The target is the sulfate transporter/antisigma-factor antagonist STAS from Magnetobacterium, possibly just one domain of it, and the binder is a 112-residue nanobody. Every structure and every statement about binding here comes from calculation, not experiment.

Target sequence: MLVNMERNKTMHRLTVDGEMTIVNAVELKKVFVDSLEGCSEVEVDLSRVSEFDSAGFQLLLALKLATQKQNKGFRVTAHSPSTTQALKLYNMKGEF

Starting nanobody: EVQLVESGGGLVQAGGSLRLSCVASGITIDDKFMAWYRQPPGNERDWVATILDDLTAYADSVKGRFTVSRDNAKNTLYLQMNSLEPEDTATYYCWDFDTFIWGQGTLVTVSS

Predicted structure:
């Protein structure tokens, strides 16, 4: 399964295993939106992300923005080589 | 066919302002997930700003100086750029998430 959600009290943890790219963007968006219900924090584990393109970056950013608007916590708990390299390119390394 | 056309670029002195426009055709941009990127001469393309519905985000280097907005009636995305610095010199592109389409770009040159 490309993305799994675990609940721990009021925290939802998302784990992405595969590509965060335009090919998977619709599925990723649906799960990311669903993760905002019934929580005060969202954590995202990107350590198994094999490819990360501009669509994947914008999805991650959209989730961060949505948590900010809803006054919820947000953090990325782990990265992969692909997400690390992409965030450096976007000058966003410290934001995730 | 889907097209994004940027305009509003030009030569401006440091400290000046410009407003870029991106006119969409073949799609509507209402509440869509759209972004501005820029490519400095000889460098990689950098993310600048994103809008999703009414949510916005900015790269740290432009936060507080640039504002992304849209006018649904004109099917146009805007980037208001204030307090421009020489480091803002780049070709600016708008981008649509749903179609993965880029515009052709508009050149902004900021002189010291």
């Amino acid at each position: 399964m490309l993305v799994n959600m675990e609940r721990n009290k009021t925290m939802h943890r998302l784990t992405v295993d595969g590509e965060m790219t335009i090919v998977n963007a619709v599925e990723l968006k649906k799960v990311f939106v669903d993760s905002l219900e019934g929580c005060s924090e969202v954590e995202v584990d990107l350590s198994r992300v094999s490819e990360f393109d501009s669509a994947g970056f914008q999805l991650l950013l959209a989730l961060k923005l949505a948590t900010q608007k809803q006054n919820k916590g947000f953090r990325v708990t782990a990265h992969s080589p692909s997400t690390t390299q992409a965030l450096k390119l976007y000058n966003m390394k410290g934001e995730f | 066919e889907v097209q994004l056309v940027e305009s509003g670029g030009g030569l401006v002195q440091a400290g000046g302002s410009l407003r870029l426009s991106c006119v969409a055709s073949g799609i509507t941009i209402d509440d869509k997930f759209m972004a501005w990127y820029r490519q400095p001469p000889g460098n990689e393309r950098d993310w600048v700003a994103t809008i999703l519905d009414d949510l916005t985000a900015y790269a740290d280097s432009v936060k507080g100086r640039f504002t992304v907005s849209r006018d649904n009636a004109k099917n146009t995305l805007y980037l208001q750029m204030n307090s421009l610095e020489p480091e803002d010199t780049a070709t600016y592109y708008c981008w649509d998430f749903d179609t993965f389409i880029w515009g052709q770009g508009t050149l902004v040159t900021v002189s010291s």

Numbering runs sequentially along each chain, not by an antibody scheme. Substitutions are always in the binder, and the residues they touch belong to the target.

The starting design sits on a largely helical surface. Framework Y37 and CDR2 T50 hydrogen-bond to target Q58, while F33 and W95 pack against it. Framework W47 covers target F57, L61, Y90 and M92. CDR2 runs along target L61 to K69, and CDR3 reaches target I22, A25, A55 and L59. Each trial is compared with the working design, the best so far.

Problem 1. T50 hydrogen-bonds to target Q58 and touches L61; L55 lies against L65 and K69. What does T50W/L55I do?

Solution. Predicted affinity falls sharply, and the model finds no reliable placement. Tryptophan probably crowds the site and sacrifices threonine's hydrogen bond, though I55 may contribute.

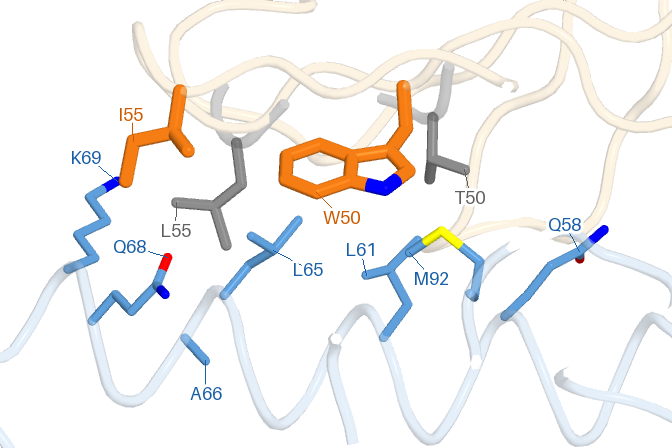
T50W/L55I near target Q58, L61 and L65, with old side chains gray, new ones orange and target residues blue. Only one of the repeated predictions is pictured each time, with dashes for its possible hydrogen bonds; a bond that most other predictions lack is treated as absent in the text.

Problem 2. In CDR2, D54 forms a salt bridge with target K69, L55 meets L65 and K69, and T56 grazes L65. How does D54R/L55I/T56I fare?

Solution. It brings a predicted loss and an uncertain pose. Arginine facing lysine plausibly turns attraction into repulsion, but the isoleucines are not tested separately.

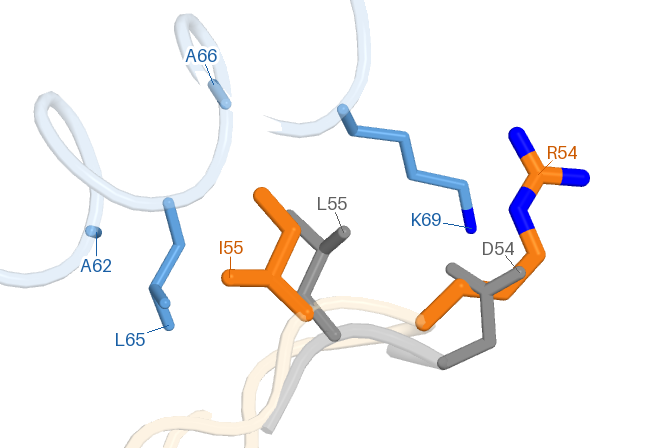
L55I and D54R overlaid on the earlier pose, beside target L65 and K69.

Problem 3. CDR2 L52 touches target A62, and CDR3 F97 covers A25, A55 and L59. What follows from L52W/F97N?

Solution. Predicted affinity holds about level, so the starting design stays. W52 reaches target L65 and A66, and Y37 packs against Q58, while N97 only brushes K29, Q58 and L59. Added burial at one site may offset reduced burial at the other.

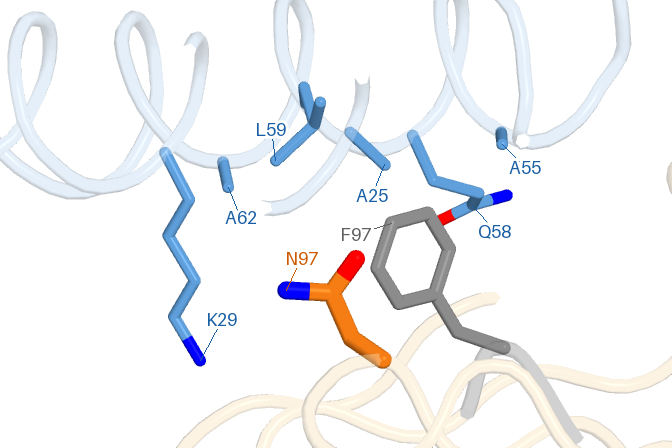
F97N near target K29, Q58 and L59.

Problem 4. CDR1 F33 rests on target Q58 and A62, while CDR2 D53 has no lasting partner. What about F33L/D53W?

Solution. The predicted gain is large, and both substitutions enter the working design. L33 keeps the same partners, and W53 adds target A66 and K69. An indole lying against alanine and lysine's aliphatic stem is a likely benefit, although L33 may share the credit.

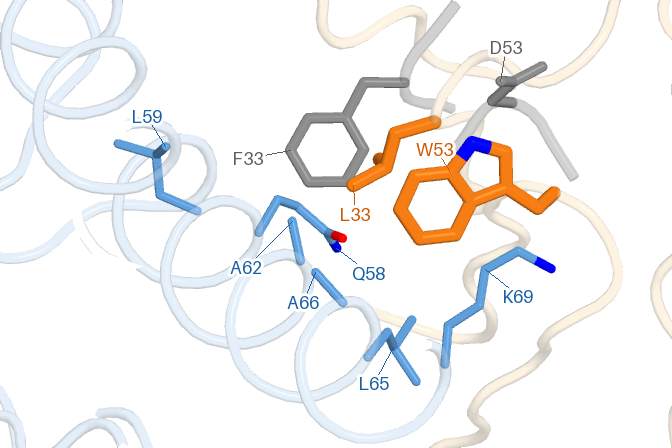
F33L/D53W with target Q58, A62, A66 and K69.

Problem 5. L52 now contacts target A62 and L65, L55 contacts L65 and K69, and CDR2 Y58 skims M92. What does L52F/L55Y/Y58H do?

Solution. A large predicted loss results. F52 shifts to target L65 and A66, and Y55 adds packing and a backbone hydrogen bond at Q68. However, H58 has no stable partner and W53 loses A66. The new rings may displace that tryptophan.

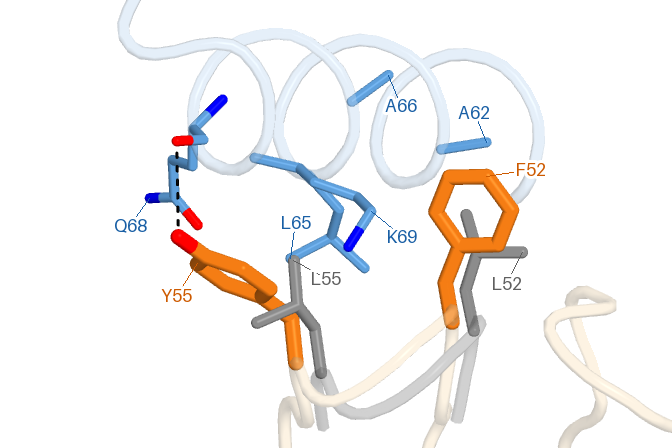
L55Y and L52F along target L65, A66, Q68 and K69.

Problem 6. D54 pairs with target K69. In CDR3, F97 touches K29, Q58 and L59, and F100 touches I22, A25 and A55. How does D54Y/F97M/F100L compare?

Solution. Predicted affinity drops steeply, with no dependable pose. Removing a salt bridge and two rings together may strip away too much support.

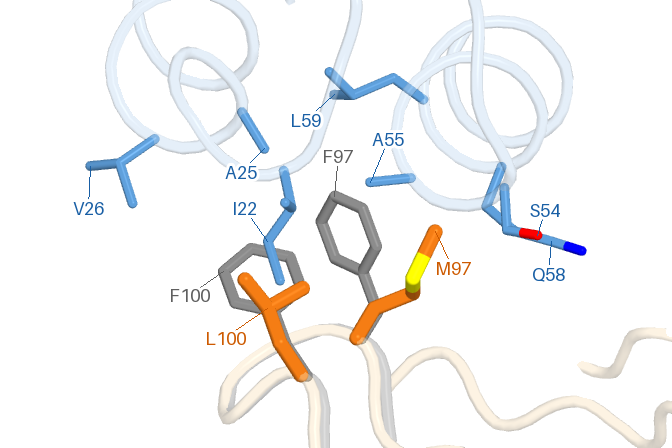
F97M and F100L overlaid on the earlier pose, near target I22, A25 and L59.

Problem 7. CDR1 A35 grazes target Q58, T50 hydrogen-bonds to it, and F100 covers I22, A25 and A55. What comes of A35E/T50D/F100M?

Solution. The predicted loss is large and the placement uncertain. Two carboxylates near target Q58 would probably be costly to bury and could repel each other.

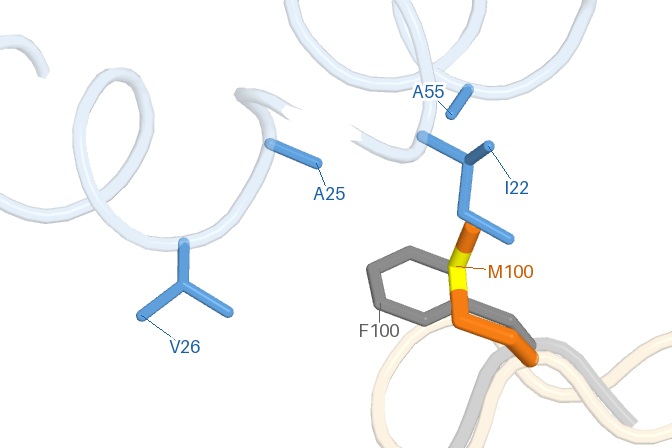
F100M overlaid on the earlier pose, by target I22, A25 and A55.

Problem 8. L55 meets target L65 and K69, while F97 and F100 span the patch from I22 to L59. What does L55V/F97Y/F100Y change?

Solution. Predicted affinity falls a long way. All three keep their partners, except that Y100 loses target A25. So small a change in contacts does not explain the result.

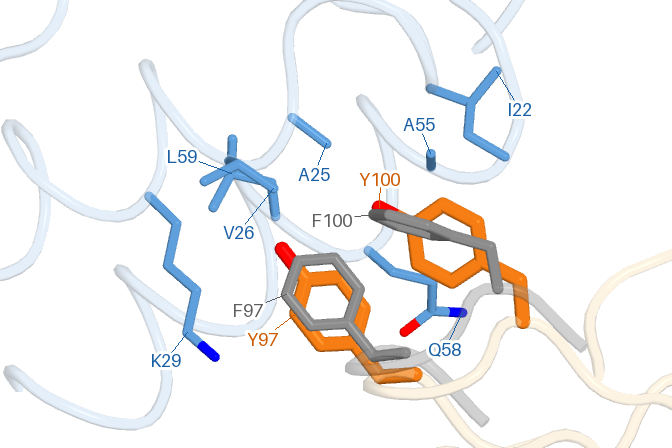
F97Y and F100Y facing target I22, K29, A55 and L59.

Problem 9. L52 lies against target A62 and L65, and L55 against L65 and K69. How does L52W/L55E do?

Solution. It gives a large predicted loss. W52 touches only target A66, and E55 only K69. Both have left L65, suggesting that covering this hydrophobic side chain matters.

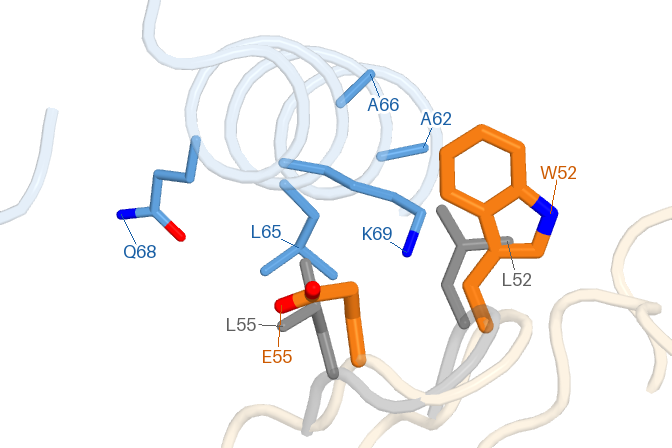
L52W/L55E near target L65, A66 and K69.

Problem 10. CDR1 K32 has no regular partner, L52 touches target A62 and L65, and F100 touches I22, A25 and A55. What about K32A/L52W/F100D?

Solution. Predicted affinity rises, and all three are carried forward. This time W52 spans target K29, V33, A62 and L65. A32 makes no steady contact, D100 retains only I22, and L33 loosens from Q58 and A62, but F97 gains A25 and V26. Bridging two helices with tryptophan probably helps, though its fit evidently depends on the accompanying substitutions.

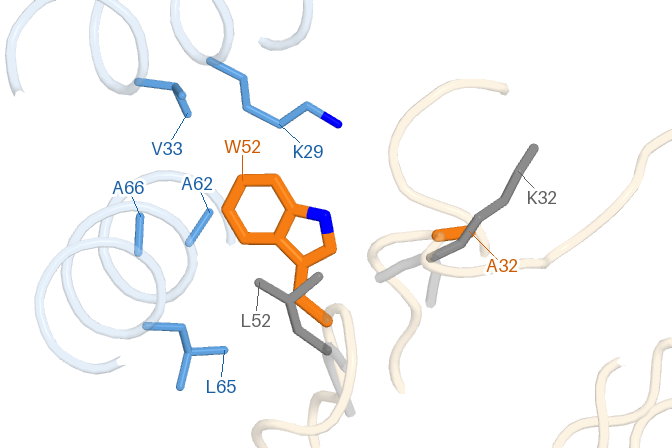
L52W and K32A, with target K29, V33, A62 and L65.

Problem 11. L55 contacts target L65, Q68 and K69; F97 contacts A25, V26, K29, Q58 and L59; D100 contacts I22. What does L55S/F97I/D100F do?

Solution. Predicted affinity falls sharply. S55 keeps only target L65, I97 keeps only L59, and W53 loses A66. F100 adds A25, and L33 and Y37 gain packing, apparently too little to make up for two smaller side chains.

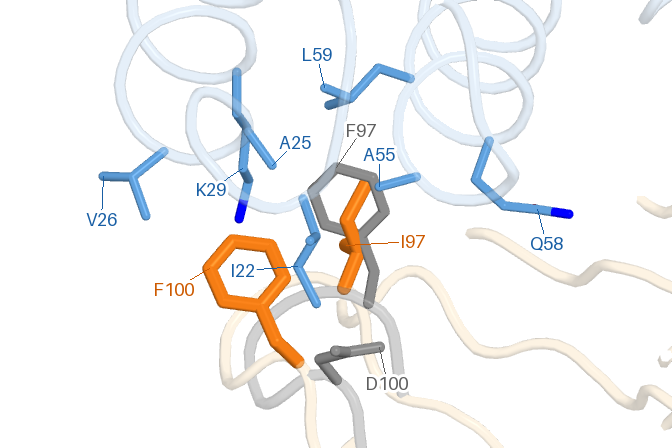
F97I and D100F near target I22, A25 and L59.

Problem 12. CDR1 T28 has no lasting target contact, and L55 lies along L65, Q68 and K69. How does T28D/L55E fare?

Solution. Predicted affinity is essentially unchanged, and neither substitution is kept. D28 stays out of contact, and L33 regains target A62. E55 preserves all three partners and hydrogen-bonds to Q68, so glutamate seems tolerable when it still covers that surface.

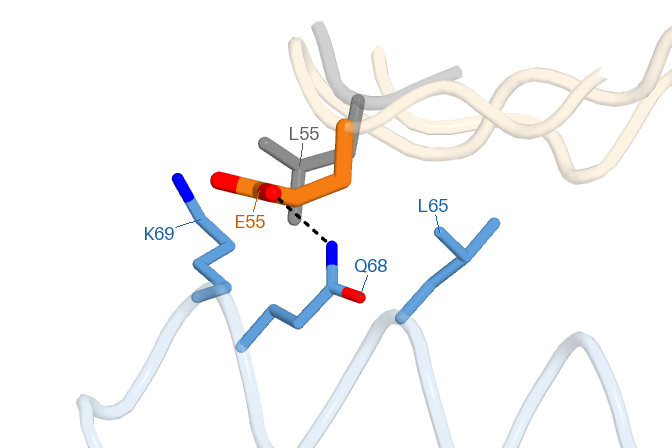
L55E beside target L65, Q68 and K69.

Problem 13. L33 lightly touches target K29, Q58 and A62, and CDR3 W95 rests on Q58. What follows from L33A/W95F?

Solution. There is a large predicted loss, and no trustworthy pose emerges. Shrinking both side chains may leave a cavity around target Q58.

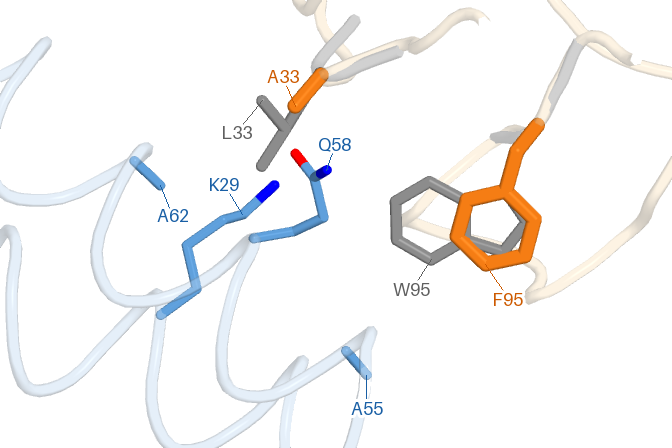
L33A/W95F overlaid on the earlier pose, near target Q58 and A62.

Problem 14. T28 is without a partner, T56 skims target L65, and CDR2 A57 only just reaches L61 and L65. What does T28D/T56I/A57I do?

Solution. It yields a predicted gain, and all three join the working design. D28 and I56 add no contacts, whereas I57 packs against target L61, K64 and L65. Filling that largely hydrophobic space is the likeliest cause, though no variant isolates it.

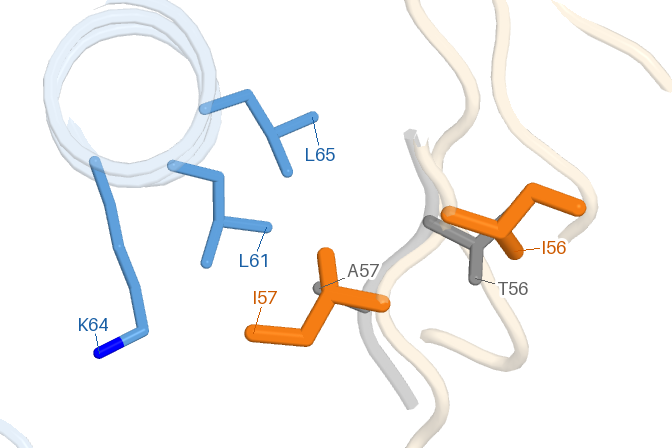
A57I and T56I with target L61, K64 and L65.

Problem 15. W52 spans target K29, V33, A62 and L65; L55 lies along L65, Q68 and K69; D100 touches I22. How does W52G/L55E/D100W compare?

Solution. Predicted affinity falls heavily. G52 hardly reaches target L65, E55 keeps only L65, I57 loses L61 and K64, and F97 loses A25. W100 covers I22, A25, A55 and L59, and smaller gains appear elsewhere, but these seemingly cannot replace CDR2's packing.

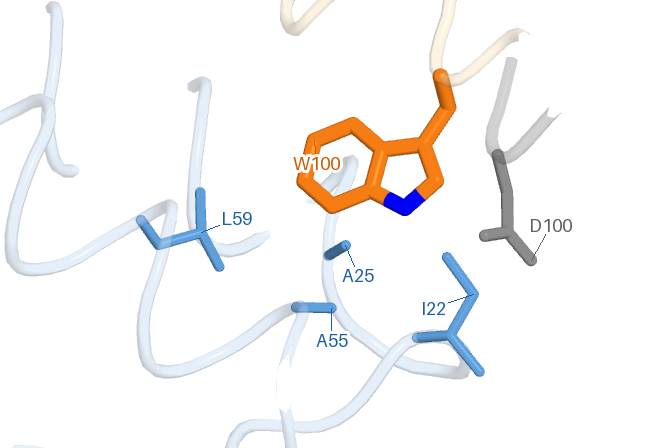
D100W near target I22, A25, A55 and L59.

Problem 16. T50 hydrogen-bonds to and packs against target Q58, while F97 touches A25, V26, K29, Q58 and L59. What about T50S/F97Q?

Solution. The predicted loss is large, with the pose unresolved. Serine keeps a hydroxyl but lacks threonine's methyl, and glutamine is polar, so both may weaken nonpolar packing.

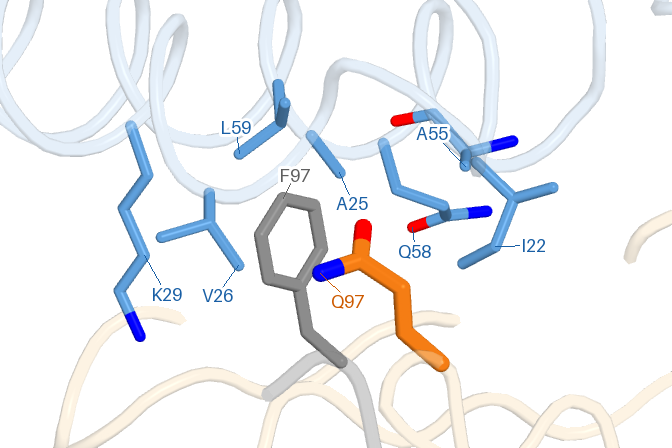
F97Q near target A25, V26, K29, Q58 and L59.

The best design overall comes from trial 14 and carries T28D/K32A/F33L/L52W/D53W/T56I/A57I/F100D. Its interface is confidently modelled, and its predicted affinity is far above that of the start.

Final nanobody: EVQLVESGGGLVQAGGSLRLSCVASGIDIDDALMAWYRQPPGNERDWVATIWWDLIIYADSVKGRFTVSRDNAKNTLYLQMNSLEPEDTATYYCWDFDTDIWGQGTLVTVSS

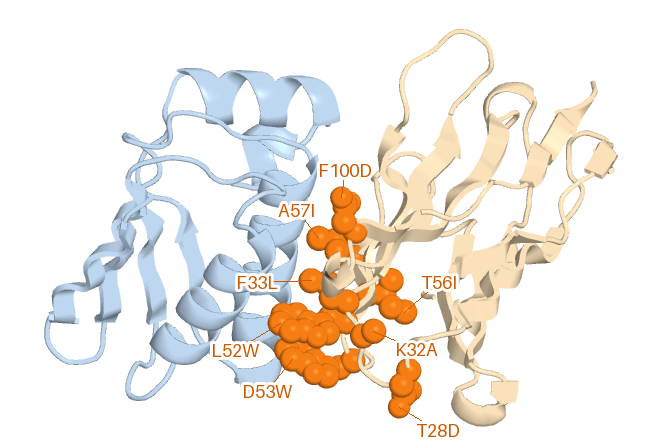
The final complex, with the target pale blue, the binder pale orange and side chains changed from the start as orange spheres.

The predictions favor a binder that surrounds target Q58, with hydrogen bonds from Y37 and T50 and packing from W95, while W47 covers target F57, L61 and M92. They favor large hydrophobic side chains along the helix from target L61 to K69: W52 reaching across to K29 and V33, W53 on A66 and K69, and I57 on L61, K64 and L65. Binder position 55 needs enough reach to cover target L65, Q68 and K69, which leucine supplies. In CDR3, F97 fills the patch around target V26 and L59, D98 forms a salt bridge with K29, and position 100 tolerates aspartate.

The predictions argue against replacing T50 or D54, shrinking W52 or W95, burying charge near target Q58, and uncovering L65. Because every trial combines substitutions, these preferences are inferences rather than the isolated effects of single residues.